Interviewer: How does a small helical binder cover a surface where greasy helix faces lie among arginines and glutamates? The target is the IrrE N-terminal-like domain-containing protein from Bifidobacterium magnum, and the binder has 73 residues.

Target sequence: MRAAYSNVSGLTIATSRHLPNGWCGVYCKATKTILLDERLTYTAKRCTLTHELIHWMRGDDNCDEESERRTRELTALTLIGVEEYAQLEEQYSGNIWRIADELDVIPSIVRDFCTHCANHPEMRCDVWSR

Starting binder: QLYALLFEAMDKAKGSKDGDDAKKLMEELFHAFKLLRKLVDIIADALDKGELDEAKSKIEKQMDKIEEAAKKL

The two are predicted to dock like this:
Amino acid sequence: MRAAYSNVSGLTIATSRHLPNGWCGVYCKATKTILLDERLTYTAKRCTLTHELIHWMRGDDNCDEESERRTRELTALTLIGVEEYAQLEEQYSGNIWRIADELDVIPSIVRDFCTHCANHPEMRCDVWSR
Amino acid sequence: QLYALLFEAMDKAKGSKDGDDAKKLMEELFHAFKLLRKLVDIIADALDKGELDEAKSKIEKQMDKIEEAAKKL
Repeated sequence: MRAAYSNVSGLTIATSRHLPNGWCGVYCKATKTILLDERLTYTAKRCTLTHELIHWMRGDDNCDEESERRTRELTALTLIGVEEYAQLEEQYSGNIWRIADELDVIPSIVRDFCTHCANHPEMRCDVWSR
Repeated sequence: QLYALLFEAMDKAKGSKDGDDAKKLMEELFHAFKLLRKLVDIIADALDKGELDEAKSKIEKQMDKIEEAAKKL
């Protein structure tokens, strides 16, 4: 198991083969530790790491439904740039699987980004790029 | 915490629909999120290669960049 530290709070990041079935990752506030499932693909680890890192940055202790919804939103905004998405949408026109592959994210991140854009049209690329 | 302020600034931007100030805030937020993505990629690459200890200085430097960006919000 390997670790990295932050000047802010001493964060530990590692992989594990022993997470409960169905858990891609976890953040434990008490130990300031992120664990990721060792068997995930690189892309899935990248997405899961982002999710757990945001929990660490927010100081999340328990993850109620609202906290998880907010974290999914922030994860999508971290991994997907508004201008990048606009260019890929022009090229692939709603092919979520191809867009996710081009962005090196799992498809749920693209869906979360699209949900954010539908709820916040003022933040879409065509509004800000003009 | 300073990172929490970054996410709270996002909520302020969501409430603003017009104006050059709102556009500038959104551009600074997008810049900060790009810095966060870079941090994720540094960590993910180090994990994939088994080099987290070797990457510690690079990770800490990237965290400093994010803190500096958050202070401007």

Designer: It has to bury nonpolar side chains without stranding charges away from water. Every structure here, and every gain, loss or tie, is a computational estimate rather than a measurement.

Interviewer: What does the first step, L39Q+L47I+E60D+M63Y, do to the starting design?

Designer: It is predicted to bind much worse. In binder helix 2, Q39 gives up leucine's contact with target L53, and I47 only grazes target I13, where L47 rested. In helix 3, D60 gains a hydrogen bond to target Y5, and Y63 stays against target W56. The lost nonpolar contact may outweigh the new bond.

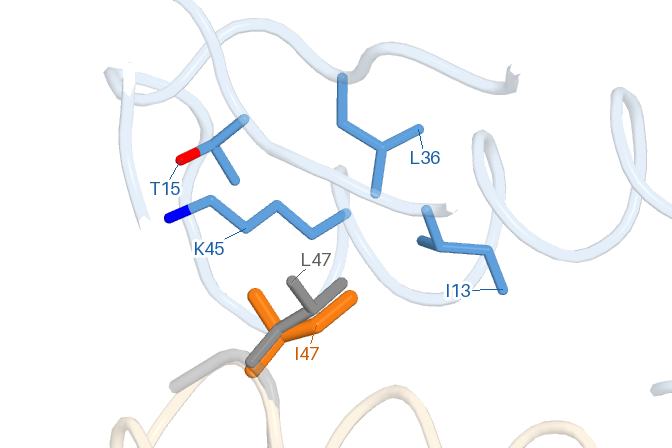
L47I near target I13, T15, L36 and K45, with the old side chain gray, the new one orange and target residues blue. These views use one predicted model apiece and draw its polar contacts as dashes; the description keeps to bonds found in a majority of the models.

Interviewer: And K23Y+F33M+L52Q+M63H, also from the start?

Designer: Computed binding goes down sharply. Y23 gains target W128 and R130, but M33 trades target L74 for L77, Q52 leaves target I13 for Y5, and H63 leaves target W56 for V8. Uncovering those hydrophobic residues is a plausible cost, though no single mutation can be blamed.

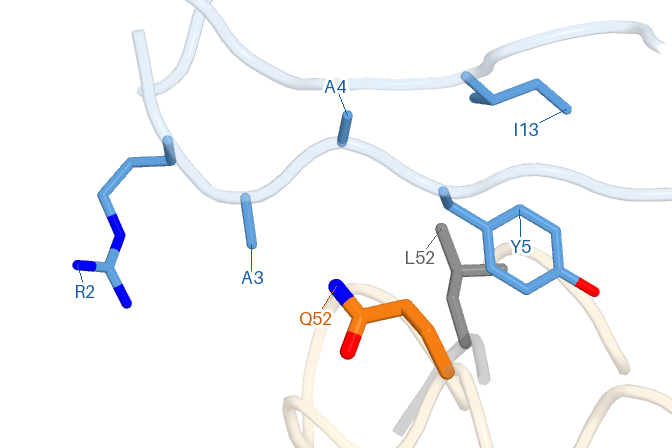
L52Q beside target Y5 and I13.

Interviewer: What about Q1F+K23F?

Designer: The pair is predicted to be damaging. Each phenylalanine meets a target tryptophan that its predecessor hardly reached, F1 at W56 and F23 at W128, while binder M10 loses target M123. These contacts don't readily explain the decline.

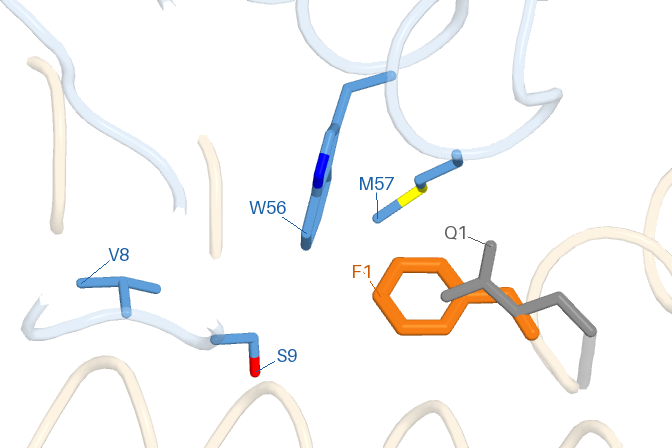
Q1F near target W56 and M57.

Interviewer: How does F7M+M10R in helix 1 fare?

Designer: It is predicted to bind worse. F7 lay against target I54, M57, R58 and L74, whereas M7 merely brushes R70 and L74. R10 keeps target M123 but drops L77 and brings positive charge near target R70, which loses its salt bridge with binder D11. Thinner packing and repulsion could both contribute.

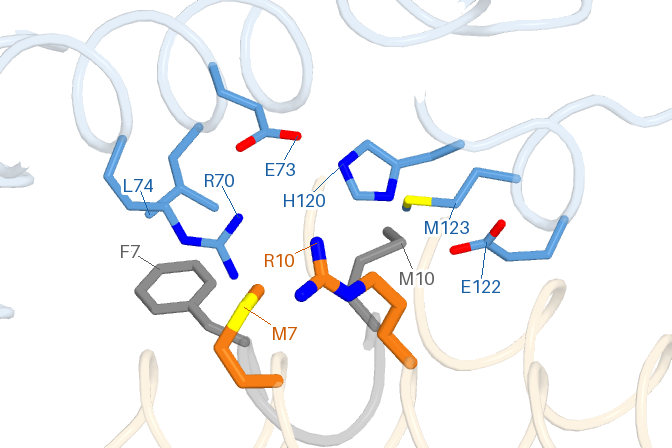
F7M+M10R near target R70, L74 and M123, with the old binder overlaid on the new pose.

Interviewer: What happens with Q1S+F30R+D48E+D53E?

Designer: Computed binding goes up, and this becomes the working design. In helix 3, E53 hydrogen-bonds to target S6, which the shorter aspartate did not engage. E48 keeps the contact with target Y42. S1 has no lasting partner, and neither does R30, although F30 touched target V82. The new bond may help, as may polar residues at exposed positions, but their effects can't be separated.

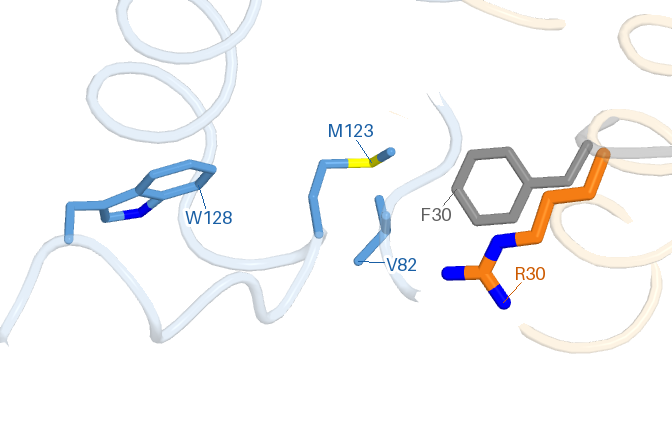
F30R near target V82, M123 and W128.

Interviewer: Building on that, what of M10E+D11E+A13I+M63Q?

Designer: It is predicted to be tolerated, with no clear gain, so the working design stands. E10 keeps target L77, forms a salt bridge with R70 and hydrogen-bonds to H116, but sits near the like-charged E73. E11 preserves the bridge to target R70. I13 reaches target M123, while Q63 largely lets go of target V8 and W56. Gains and losses may cancel.

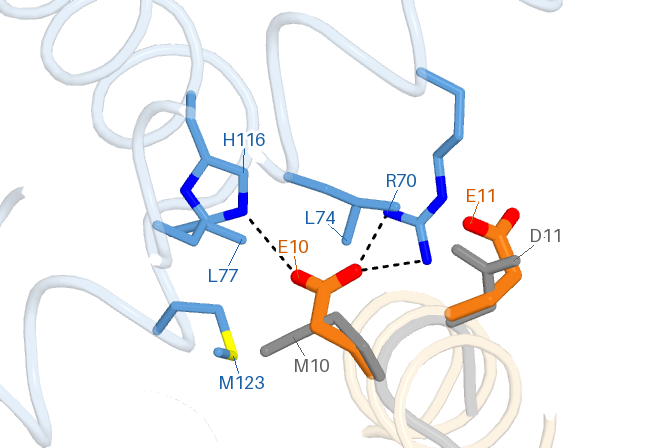
M10E+D11E with target R70, L77 and H116.

Interviewer: And A13I+M26I?

Designer: That is predicted to bind better, and it is the new working design. Alanine scarcely reached target E122, but binder I13 lies against both E122 and M123. I26, in helix 2, keeps target M123 and adds C125. The branched hydrocarbon side chains appear to suit this nonpolar patch near the target's C-terminus. Helix 1 also rearranges its contacts, so neither mutation earns sole credit.

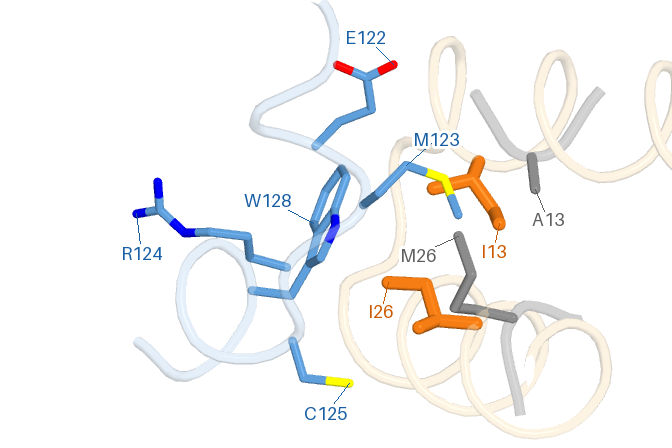
M26I+A13I beside target E122, M123 and C125.

Interviewer: What comes of K23L+L29F+F33L+L36F, all in helix 2?

Designer: Computed binding is about level, and the mutations aren't kept. L33 retains target L77 but loses L74 and T78. Meanwhile F29 gains target L77 and M123, and F36 adds target L53 and I54 to M57 and T78. L23 exchanges target C125 and W128 for R124. The new rings may compensate for the one removed.

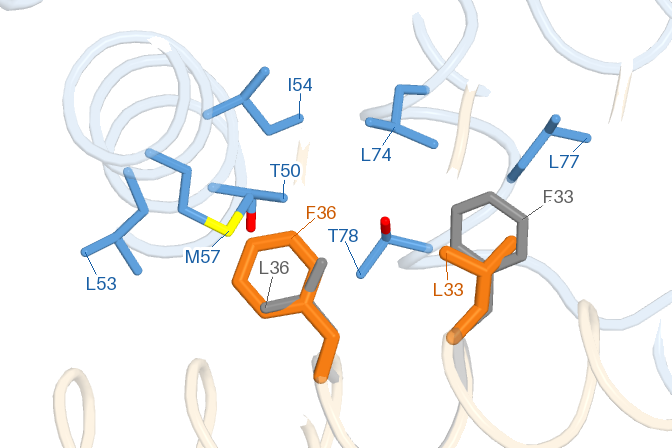
L36F+F33L against target L53, I54, M57, L74, L77 and T78.

Interviewer: How about S1Q+S16A+I26K+L47I?

Designer: The set is predicted to be very damaging. K26 hydrogen-bonds to the backbone of target E122 but abandons M123 and C125, suggesting that a charged group is a poor substitute on this patch. A16, in a loop, loses target W128, I47 loosens the contact with target T15, and Q1 only skims the surface.

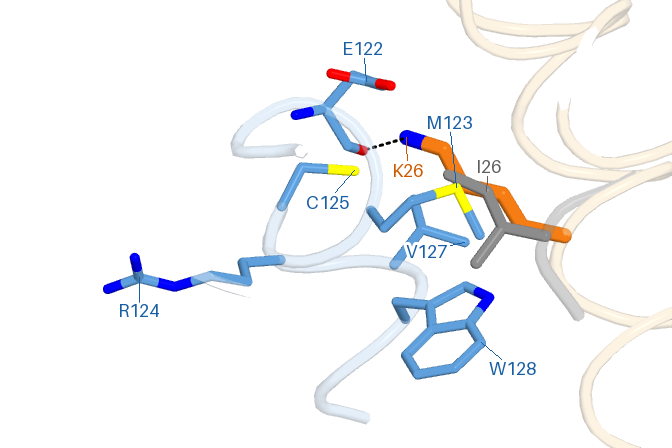
I26K near target E122, M123 and C125.

Interviewer: What does Y3D+K14M+K23R+F33L give?

Designer: A large fall in computed binding. Y3 spanned target I54, M57, R58 and L74, while D3 keeps only R58, now through a salt bridge. L33 again loses target L74 and T78, this time without new rings nearby. M14 moves from target E122 to H120, and R23 swaps its packing for a hydrogen bond to the backbone of target W128. The polar links probably can't repay the lost burial.

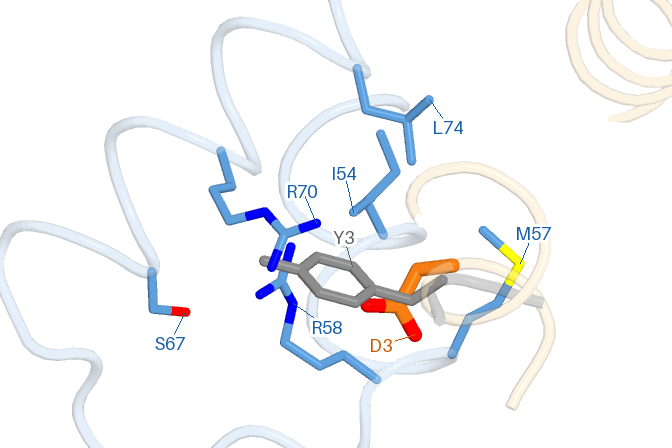
Y3D with target I54, M57, R58 and L74.

Interviewer: And L2Y+I43T?

Designer: Predicted binding is worse. Y2 hardly reaches target M57, which leucine contacted. In helix 2, I43 sat among target I13, L49 and L53, and T43 retains only L49. Threonine is smaller and carries a hydroxyl, a likely mismatch for that hydrocarbon pocket.

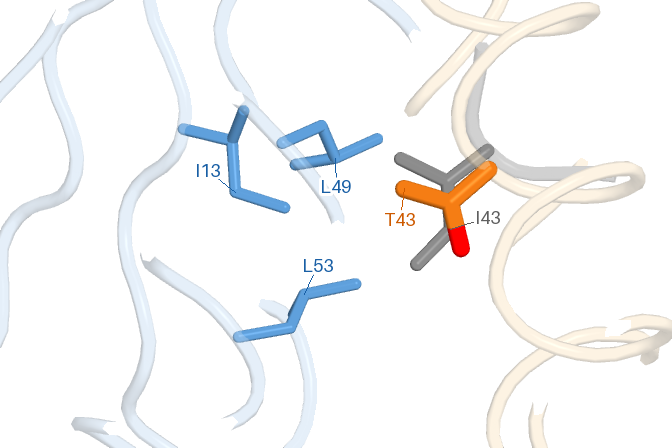
I43T among target I13, L49 and L53.

Interviewer: What is the effect of K23I+R37T?

Designer: Computed binding goes down. I23 touches target C125 and W128, just as lysine did. T37 preserves the hydrogen bond to the backbone of target T78, but loses arginine's packing there and its salt bridge with target E84. That suggests the long, positive side chain is useful despite its closeness to target R46.

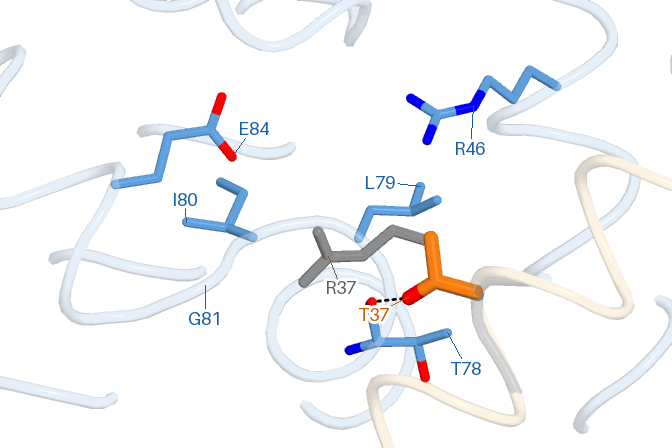
R37T near target R46, T78 and E84.

Interviewer: Where does F7Y+I26A+F33Y+L47Y lead?

Designer: It is predicted to bind far worse. Y7 keeps target L74 and hydrogen-bonds to E73, but leaves R70. A26 is too short to hold target M123 and C125, Y33 loses target T78, and Y47 moves from target T15 to I13. The whole binder also settles differently, making individual costs hard to assign.

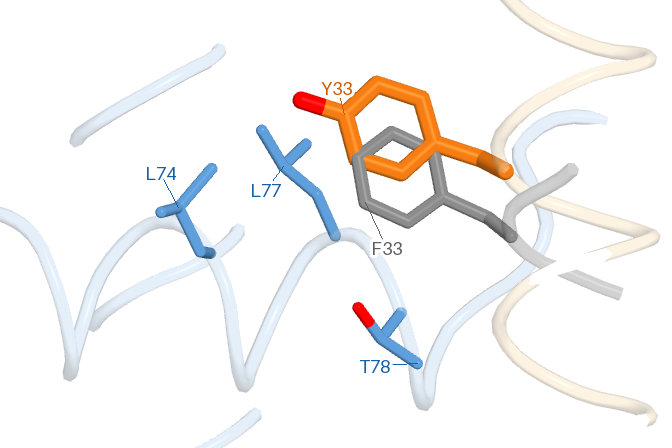
F33Y beside target L74, L77 and T78.

Interviewer: What about Y3F+M10N+I26F+R30Y?

Designer: These are predicted to be damaging. F3 keeps target M57 and gains W56, but leaves I54, R58 and L74. N10 nearly loses target M123, and F26 trades target C125 for W128. In the working design, R30 now touches target V82 and hydrogen-bonds to the backbone of M123, whereas Y30 meets only G81. Salt bridges regained by binder D11 and K14 seem not to make up the difference.

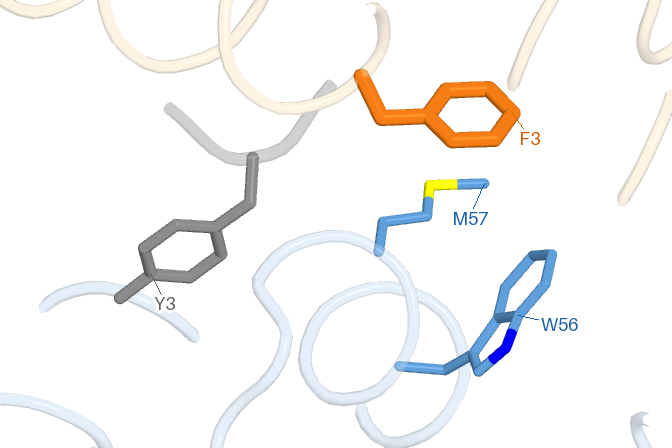
Y3F near target W56 and M57, with the old binder overlaid on the new pose.

Interviewer: And A22L+D41E+D45N+E48G?

Designer: Computed binding drops steeply, and the binder changes position. None of the new side chains holds a partner. A22's contact with target W128 disappears, as do D41's salt bridge with target R46, D45's faint touch on target Y42 and E48's firmer one. Glutamate keeps the charge at 41 but perhaps not the geometry, and glycine may destabilize the helix.

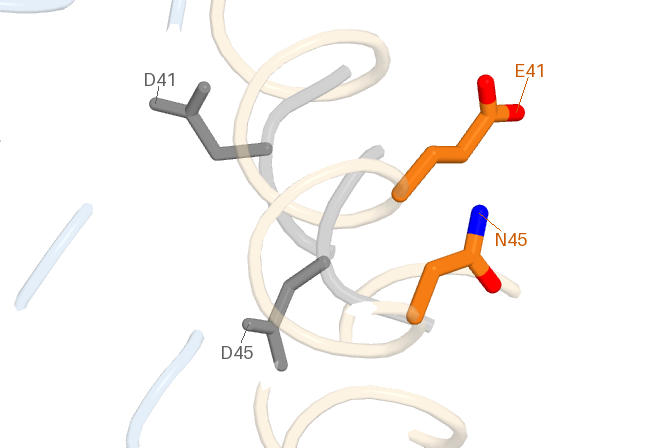
D41E+D45N, with the old binder overlaid on the new pose and no target residue near enough to draw.

Interviewer: How does F33V+L36A turn out?

Designer: It is predicted to bind much worse. V33 keeps target T78 but loses L74 and L77, while A36 leaves target M57 and only brushes T78. Shrinking these neighbors together probably hollows out the middle of the interface.

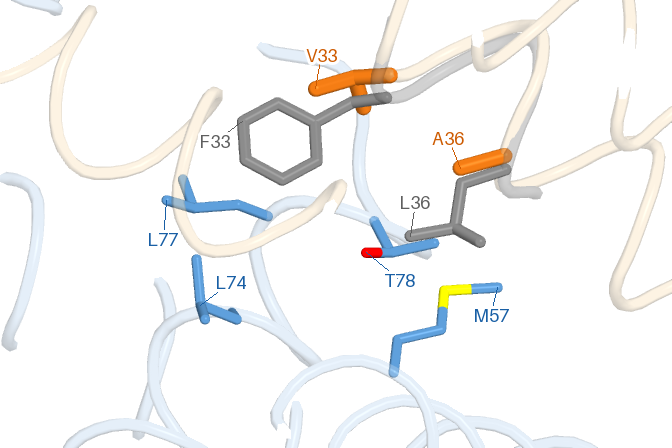
F33V+L36A facing target M57, L74, L77 and T78.

Interviewer: Which design is best overall?

Designer: The one carrying Q1S+F30R+D48E+D53E and A13I+M26I. It is predicted to bind far better than the start, with a confidently modelled interface.

Final binder: SLYALLFEAMDKIKGSKDGDDAKKLIEELRHAFKLLRKLVDIIADALEKGELEEAKSKIEKQMDKIEEAAKKL

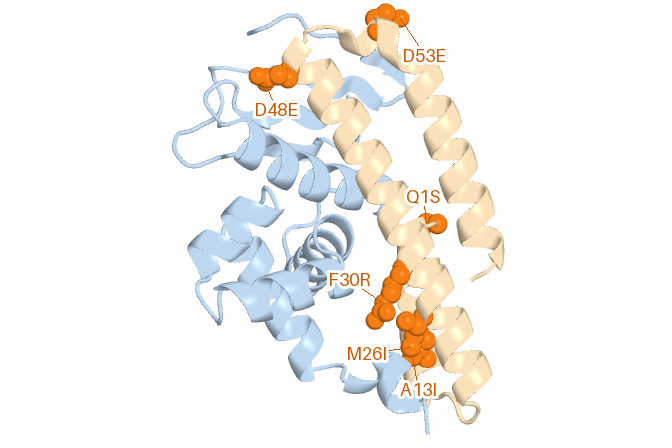
The whole final complex, with the target pale blue, the binder pale orange and side chains that differ from the start as orange spheres.

Interviewer: What does this target want from a binder?

Designer: The predictions favor a well-filled hydrophobic center, though the evidence comes from combined mutations. Binder Y3, F7, F33 and L36 supply rings and bulky nonpolar side chains over target I54, M57, L74, L77 and T78. Leucine at 33 is tolerated in a set that adds rings at 29 and 36. On one flank, isoleucines at binder 13 and 26 cover target M123 and its neighbors. On the other, binder I43 and L47 fit against target I13, T15, L49 and L53.

Charges are favored where they find partners, as binder R37 does with target E84 and binder D41 with target R46. The models argue against shrinking the central side chains together, putting polar groups at 3 or 43 in place of their bulk, giving 26 a tiny or charged residue, or accepting a hydrogen bond or salt bridge at the price of broad nonpolar contact.